Side-chain requirements of a nanobody against a clostridial MoaD/ThiS family protein

The surface covered by the nanobody centres on a helix of the target, a MoaD/ThiS family protein from Clostridia. The helix presents a histidine among hydrophobic side chains, with an aspartate near one end, a glycine near the other and a glutamate on a nearby loop. All structures and effects on binding described here are computed with a model, not measured.

The target sequence is: MQRVWVKVLFWEVEEELRGGTWLTVPAGATLADLFHVMVGRYPRFAAAVEGNPRLVLAMVDGVVRPDLRYKLAPDVRVVFYPALAGG

The starting nanobody is: QVQLQESGGGLVQPGGSLRLSCAASGSISEFNLLGWYRQTPGNQRELVATITRLGIPTYADSLKGRFTISRENAENTVYLQMNSLKPEDTAIYYCKYSSYETINSWDIYWGQGTQVTVSS

Here is the predicted structure of the unmutated complex.
């Protein structure tokens, strides 16, 4: 198990996810695995992403990673956000 | 393109147990979330439990360890072991498959539901 820090932007979600939180995932987990953990754990997040599907983007330690199969290292900081659709 | 086949519902006495199964078939994504939801008449479907491909479960707070979710990835099958059943567990139980594998793809499928009735 390893910890990663995660927050989301723009979606209306649990306060914990808006401010950022540490989550524990197995070693070797990808961005996709982390995203699915979040959908399973956070009902407001799940509703928000399912109710208005958008391209999901991620940054890991400030670097955009366009492929969610990107493997996470311990203690990285991840930000998920929907692609801009205009506001 | 994903089909869900549920089984294992039925009538059981209070204090009894049931095991629900749901097999997912078709174009199954490597990254997916399988789960169980339940619904009573006049109410919204409520979360029971989910489990990721890595075996990470989440349970609704109200269930407090009476239910255990598990999955067999080789068969894309999710199970819900329900113990110490109570009349308030009476509901239609739905299997849900969801995948967010690609950053621009959203696949969500629901099963037809299986009735669980807990009654003397």
């Amino acid at each position: 198990m390893q910890r990663v820090w995660v927050k989301v932007l723009f979606w209306e979600v649990e306060e914990e996810l808006r401010g950022g939180t540490w989550l524990t995932v197995p070693a070797g987990a990808t961005l996709a695995d982390l995203f699915h953990v979040m959908v399973g754990r956070y009902p407001r997040f799940a509703a928000a992403v399912e109710g208005n599907p958008r391209l999901v983007l991620a940054m890991v330690d400030g670097v955009v990673r366009p492929d969610l199969r990107y493997k996470l290292a311990p203690d990285v900081r991840v930000v998920f956000y929907p692609a801009l659709a205009g506001g | 393109q994903v089909q869900l086949q549920e089984s294992g519902g039925g009538l059981v006495q209070p204090g009894g147990s049931l095991r629900l199964s749901c097999a997912a078939s078709g174009s199954i994504s490597e990254f997916n979330l399988l789960g169980w939801y339940r619904q009573t008449p006049g109410n919204q479907r409520e979360l029971v439990a989910t489990i990721t491909r890595l075996g990470i479960p989440t349970y609704a707070d109200s269930l407090k360890g009476r239910f255990t979710i598990s999955r067999e990835n080789a068969e894309n099958t999710v199970y819900l072991q329900m113990n110490s059943l109570k009349p308030e567990d009476t509901a239609i139980y739905y299997c849900k498959y969801s995948s967010y594998e690609t950053i621009n793809s959203w696949d969500i499928y629901w099963g037809q539901g299986t009735q669980v009735t807990v009654s003397s």

Residues are numbered sequentially along each chain, without an antibody numbering scheme. Each design makes replacements in the parent sequence, meaning the best nanobody obtained up to that point.

The first design combines Phe31Ser in CDR1 with Thr58Asn in CDR2. Phe31 lies against target Thr30, Ala32, Asp33 and Arg69, and Thr58 against target Gly40. Computed binding goes up, and both replacements are carried forward. Ser31 hydrogen-bonds to target Asp33 and His36, and Asn58 to the backbone of Gly40. Either may help by giving an exposed polar group a partner.

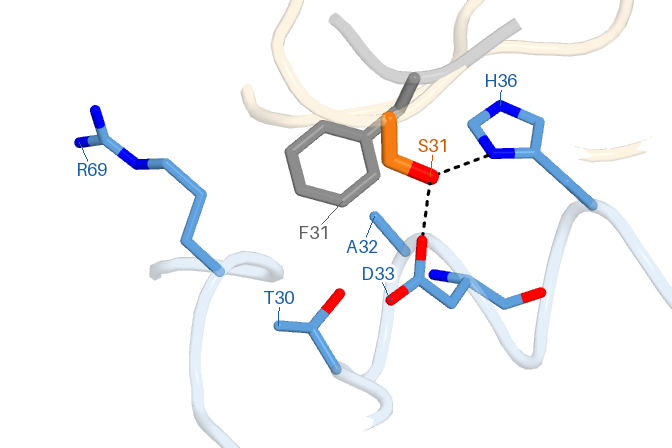
Phe31Ser beside target Thr30, Ala32, Asp33, His36 and Arg69, with the old side chain gray, the new one orange and target residues blue. Dashes in these pictures mark polar contacts in a single prediction; only those that persist from model to model count as bonds in the text.

Leu54Ala and Ser98Asn alter a CDR2 leucine that covers target Pro26, Ala29 and Asp33, and a CDR3 serine that grazes target His36. This design scores below the parent sequence. Ala54 reaches only Pro26, the salt bridge from binder Arg53 to Asp33 disappears, and Asn98 makes only glancing contacts. The loss of hydrophobic cover is a plausible cause.

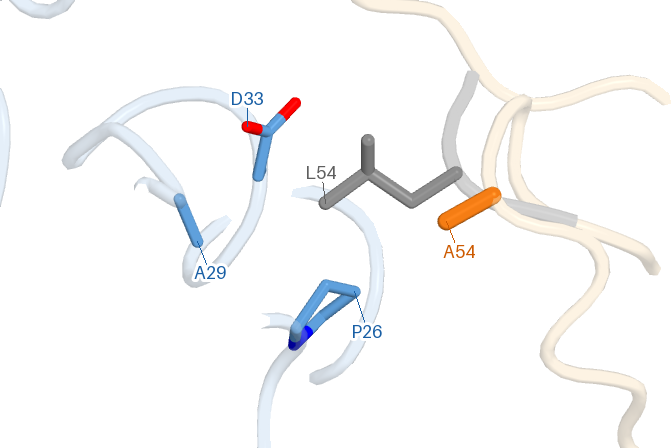
Leu54Ala with target Pro26, Ala29 and Asp33.

In CDR3, Ser99Ala is paired with Tyr100Phe. Ser99 brushes target His36, while Tyr100 contacts target Phe35, His36, Val39 and Val49 and hydrogen-bonds to Glu50. Computed binding is essentially unchanged, so the parent sequence stays. Phe100 keeps most of the ring contacts without the bond to Glu50, suggesting that the hydroxyl adds little here.

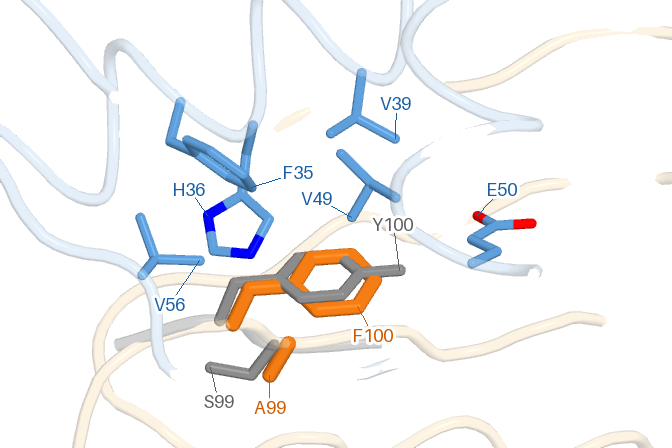
Tyr100Phe and Ser99Ala with target Phe35, His36, Val39, Val49 and Glu50.

Leu33Asn and Asn104His replace a CDR1 leucine resting on target His36 and Val39 and a CDR3 asparagine touching target Leu55. The result is expected to be a weaker binder. Asn33 bonds to the backbone of His36 but leaves Val39, and His104 finds no lasting contact. The new polar interaction apparently fails to repay the lost packing.

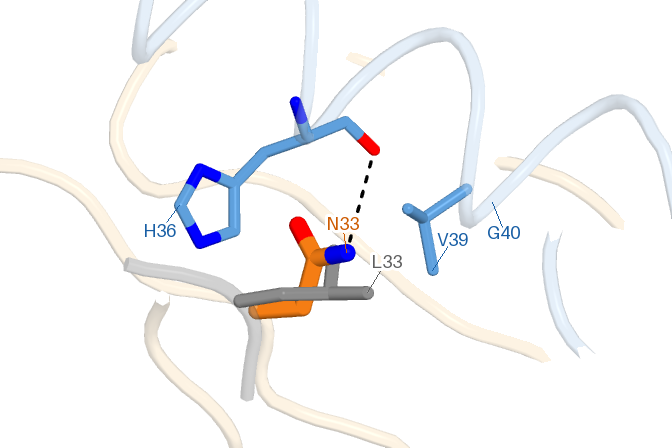
Leu33Asn with target His36, Val39 and Gly40.

Another design joins Ser31Asn to Tyr100Phe, changing the serine bonded to target Asp33 and His36 and the tyrosine bonded to target Glu50. Computed binding goes down. Asn31 still bonds to both side chains, though no longer to the backbone of Asp33, and Phe100 stays against the helix. Since Tyr100Phe is tolerated alongside Ser99Ala, suspicion falls on the longer side chain at position 31.

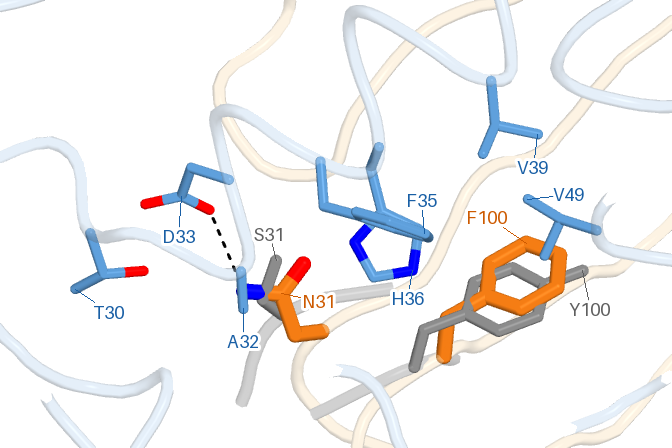
Ser31Asn and Tyr100Phe with target Ala32, Asp33, Phe35, His36 and Val39.

Tyr100Phe is next combined with Trp106Tyr. In the parent sequence, Tyr100 occupies the patch formed by target Phe35, His36, Val39 and Val49, while Trp106 touches only target Pro53. The design scores above the parent sequence and takes its place. Tyr106 now fills that patch and hydrogen-bonds to His36, Phe100 moves to target Ala32, Phe35, Val56 and Leu68, and binder Asn104 bonds to the target backbone at Val56 and Pro66. The gain probably comes from this joint rearrangement of CDR3, which seats both rings on hydrophobic surface.

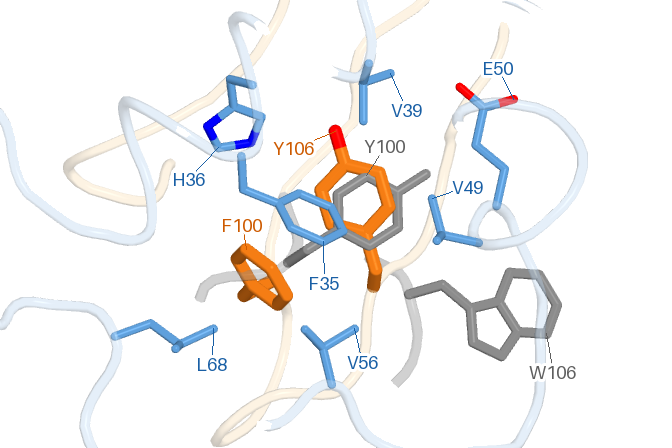
Tyr100Phe and Trp106Tyr with target Phe35, His36, Val39, Val49, Glu50, Val56 and Leu68.

Ile56Phe and Asn104Pro change a CDR2 isoleucine lying on target Pro26 and Val37 and the asparagine bonded to target Val56 and Pro66. Computed binding falls sharply. Phe56 keeps the isoleucine's partners and adds target Met1, while Pro104 retains a main-chain bond to Val56 but loses the side-chain bonds. Proline may strain the loop, or the larger ring may fit poorly; this design cannot separate the two.

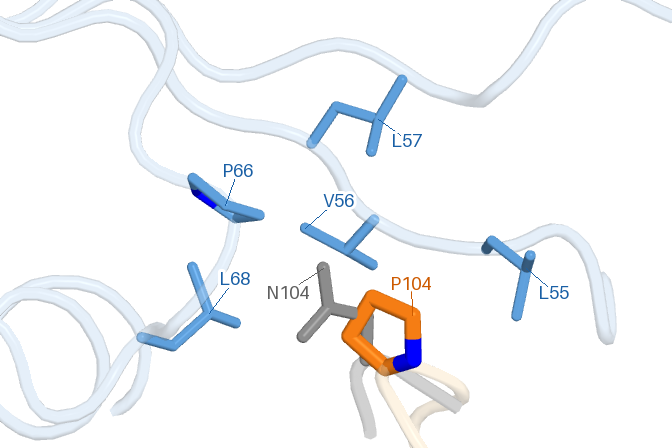
Asn104Pro with target Leu55, Val56, Pro66 and Leu68.

Phe100Tyr restores a hydroxyl to the ring beside target Ala32, Phe35, Val56 and Leu68, and Ile103Leu alters a residue that skims target Leu55. A weaker binder is expected. Tyr100 bonds to the backbone of Val56, binder Asn104 loses its bonds to the target backbone, and Leu103 has no stable contact. In this arrangement of CDR3, the hydroxyl seems to compete with the loop for the target strand.

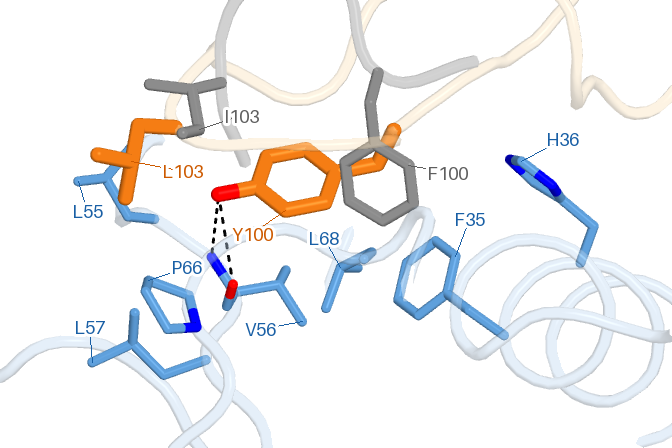
Phe100Tyr and Ile103Leu with target Phe35, His36, Leu55, Val56 and Leu68.

Ser99Ala and Asn104Gly trim a serine at the margin of target His36 and the asparagine that engages target Val56, Pro66 and Leu68. The design scores level with the parent sequence, which is retained. Gly104 preserves the main-chain bond to Val56, so the asparagine side chain appears dispensable.

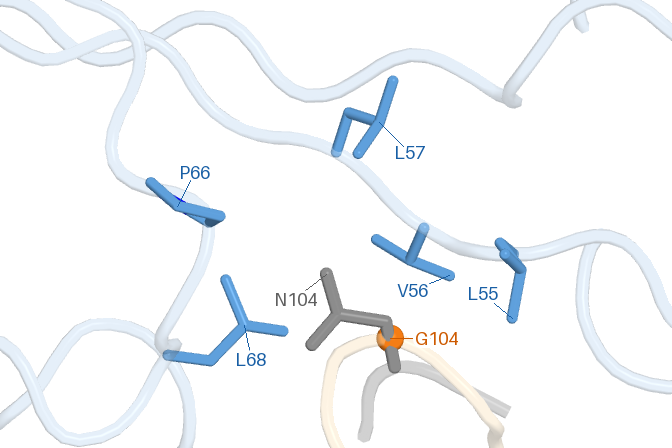
Asn104Gly with target Leu55, Val56, Pro66 and Leu68.

Asn32Tyr and Thr50Leu enlarge residues that scarcely reach target His36 and Gly40, respectively. Computed binding goes down. The new side chains remain just as peripheral, and the contacts do not explain the decline.

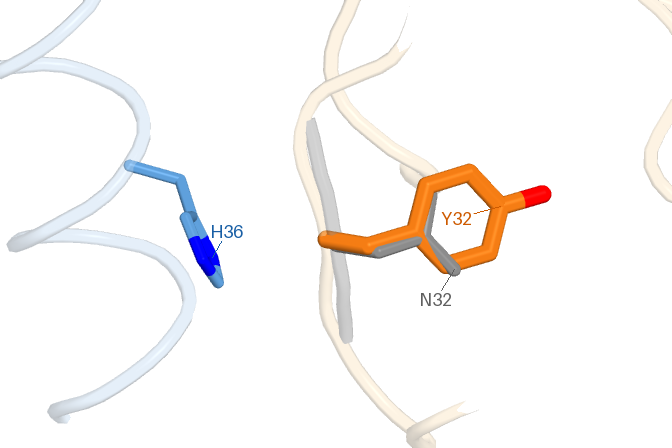
Asn32Tyr with target His36.

Thr52Ala and Lys96Arg affect a CDR2 threonine set against target His36 and Val37 and a CDR3 lysine salt-bridged to target Glu50. This design scores far below the parent sequence. Arg96 keeps the salt bridge, but Ala52 hardly reaches Val37, and binder Tyr106 loses contact with target Val39. A gap over the helix is a likely cost, although the bulkier arginine may also contribute.

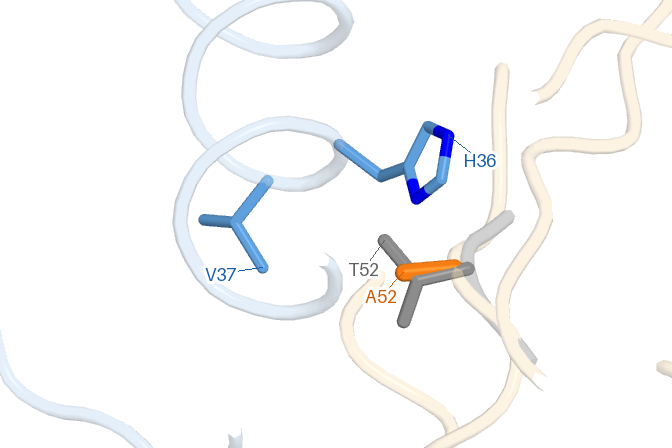
Thr52Ala with target His36 and Val37.

Asn32Tyr returns with Tyr106Leu. Asn32 is at the edge of target His36, whereas Tyr106 sits among target Phe35, His36, Val39, Val49 and Glu50. The design is expected to be a much weaker binder. Tyr32 remains marginal, and Leu106 only grazes target Val49, Glu50 and Pro53. Vacating the aromatic site probably explains why the drop exceeds that of the earlier Asn32Tyr design.

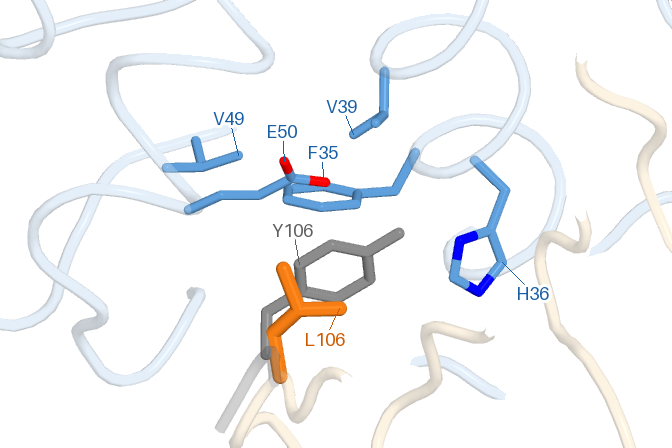
Tyr106Leu with target Phe35, His36, Val39, Val49 and Glu50.

Asn104Gly is then paired with Ile108Tyr, changing the asparagine at target Val56 and Pro66 and a CDR3 isoleucine against target Glu50. Computed binding goes up, and both enter the parent sequence. Gly104 holds the main-chain bond and Tyr108 lies on Glu50. Binder Ser98 gains a hydrogen bond to that glutamate, and the backbones of binder Ser31 and Asn32 bond to target His36. Because Asn104Gly is neutral alongside Ser99Ala, the tyrosine is the likelier contributor, though it is not tested alone.

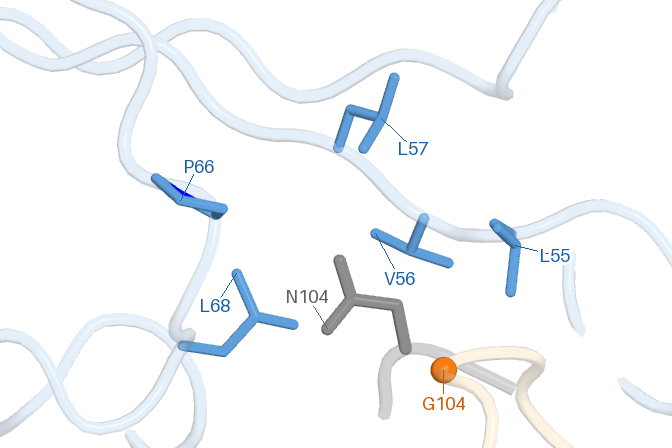
Asn104Gly beside target Leu55, Val56, Leu57, Pro66 and Leu68.

Leu54Asp and Tyr106Arg put charges in place of the leucine on target Pro26, Ala29 and Asp33 and the tyrosine in the patch around target Phe35. Computed binding drops steeply, and the nanobody shifts on the target. Asp54 lies near the like charge of Asp33, while Arg106 leaves Phe35, His36 and Val39 and bonds to the target backbone at Glu50 and Asn52. Repulsion and lost aromatic packing may both be responsible.

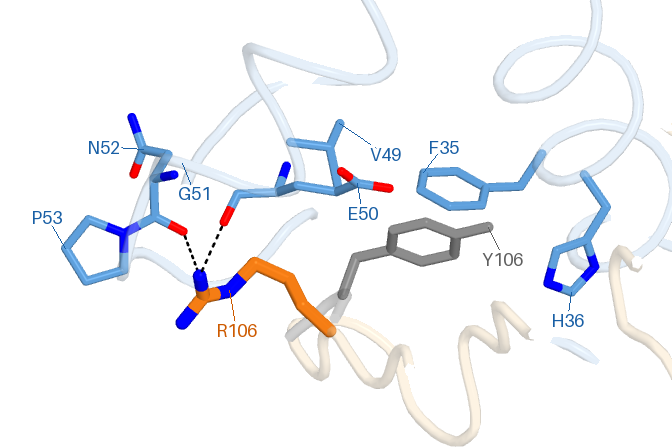
Tyr106Arg with target Phe35, His36, Val49, Glu50, Asn52 and Pro53.

Within CDR2, Ile56Leu and Asn58Gly alter the isoleucine on target Pro26 and Val37 and the asparagine bonded to target Gly40. The design scores below the parent sequence. Leu56 keeps the same partners, but Gly58 makes no persistent contact, which points to the lost interaction with Gly40.

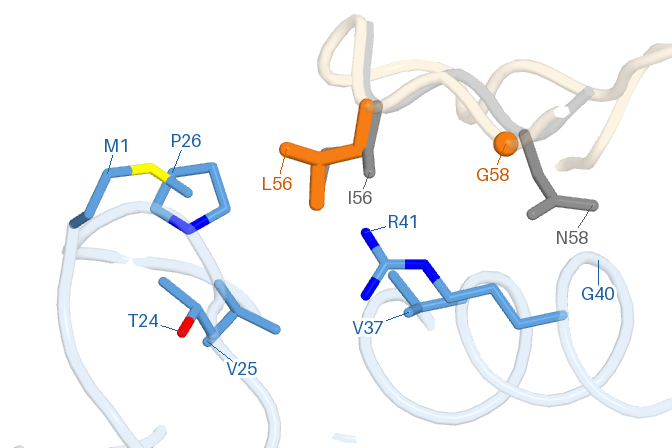
Ile56Leu and Asn58Gly with target Pro26, Val37 and Gly40.

Within CDR1, Ser31Val and Leu33His replace the serine bonded to target Asp33 and His36 and the leucine on target His36 and Val39. A far weaker binder is expected. Val31 merely touches target Ala32, His33 keeps the leucine's partners, and the CDR1 backbone bonds to His36 vanish. Valine has no hydroxyl to sustain this network, and histidine may suit Val39 less well than leucine does.

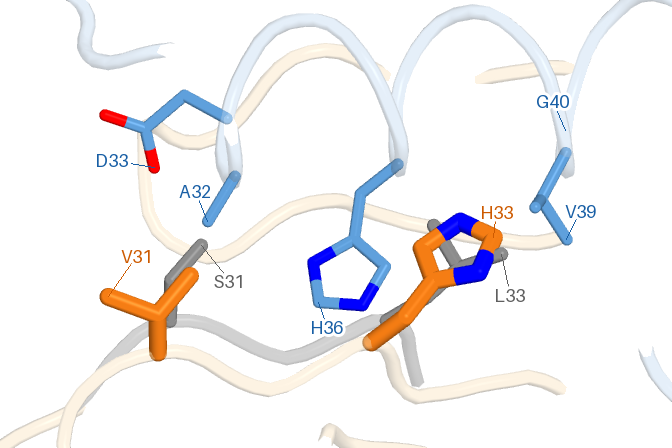
Ser31Val and Leu33His with target Ala32, Asp33, His36 and Val39.

Leu33Val and Ser98Thr introduce beta-branched side chains where leucine meets target His36 and Val39 and serine bonds to target Glu50. The design scores far below the parent sequence. The nanobody cannot be placed reliably on the target, so there are no new contacts from which to infer a cause.

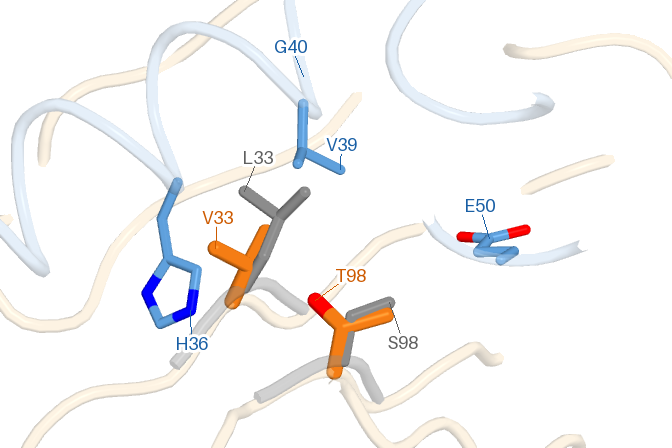
Leu33Val and Ser98Thr with target His36, Val39, Gly40 and Glu50.

The best design overall carries Phe31Ser, Thr58Asn, Tyr100Phe, Asn104Gly, Trp106Tyr and Ile108Tyr. Its computed binding is far above that of the starting nanobody, and its interface is predicted with confidence.

Its sequence is: QVQLQESGGGLVQPGGSLRLSCAASGSISESNLLGWYRQTPGNQRELVATITRLGIPNYADSLKGRFTISRENAENTVYLQMNSLKPEDTAIYYCKYSSFETIGSYDYYWGQGTQVTVSS

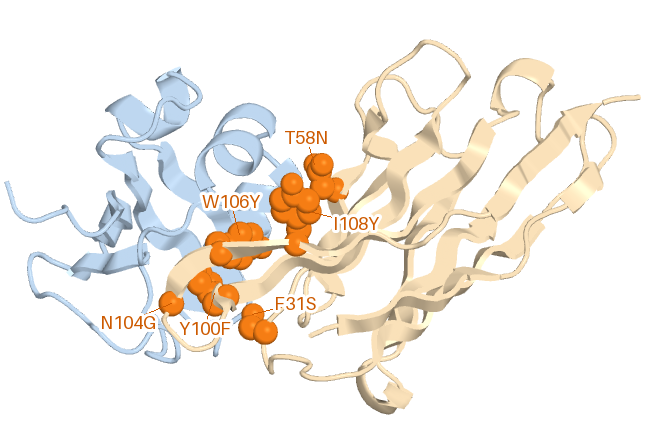
The whole final complex, with the target pale blue, the binder pale orange and side chains that differ from the start as orange spheres.

The predictions favor a binder that surrounds target His36 with hydrogen bonds and covers the hydrophobic surface beside it. In CDR3, this means Tyr106 in the patch of target Phe35, Val39 and Val49, Phe100 against target Val56 and Leu68, and a main-chain bond from position 104, where glycine suffices. Binder Lys96, Ser98 and Tyr108 offer target Glu50 a positive charge, a hydroxyl and a ring. Along the helix, the favored binder residues are a small polar Ser31, a hydrophobic Leu33, a close-fitting Thr52 and a hydrogen-bonding Asn58, with aliphatic Leu54 and Ile56 over target Pro26 and Arg53 paired with target Asp33.

Because the replacements come in pairs, individual penalties remain inferences. With that limit, the predictions argue against shortening binder positions 52, 54 or 58, enlarging Ser31, replacing Leu33 or removing the ring at 106. They also disfavor proline at 104, a negative charge facing target Asp33, and a hydroxyl at position 100 once Tyr106 is in place.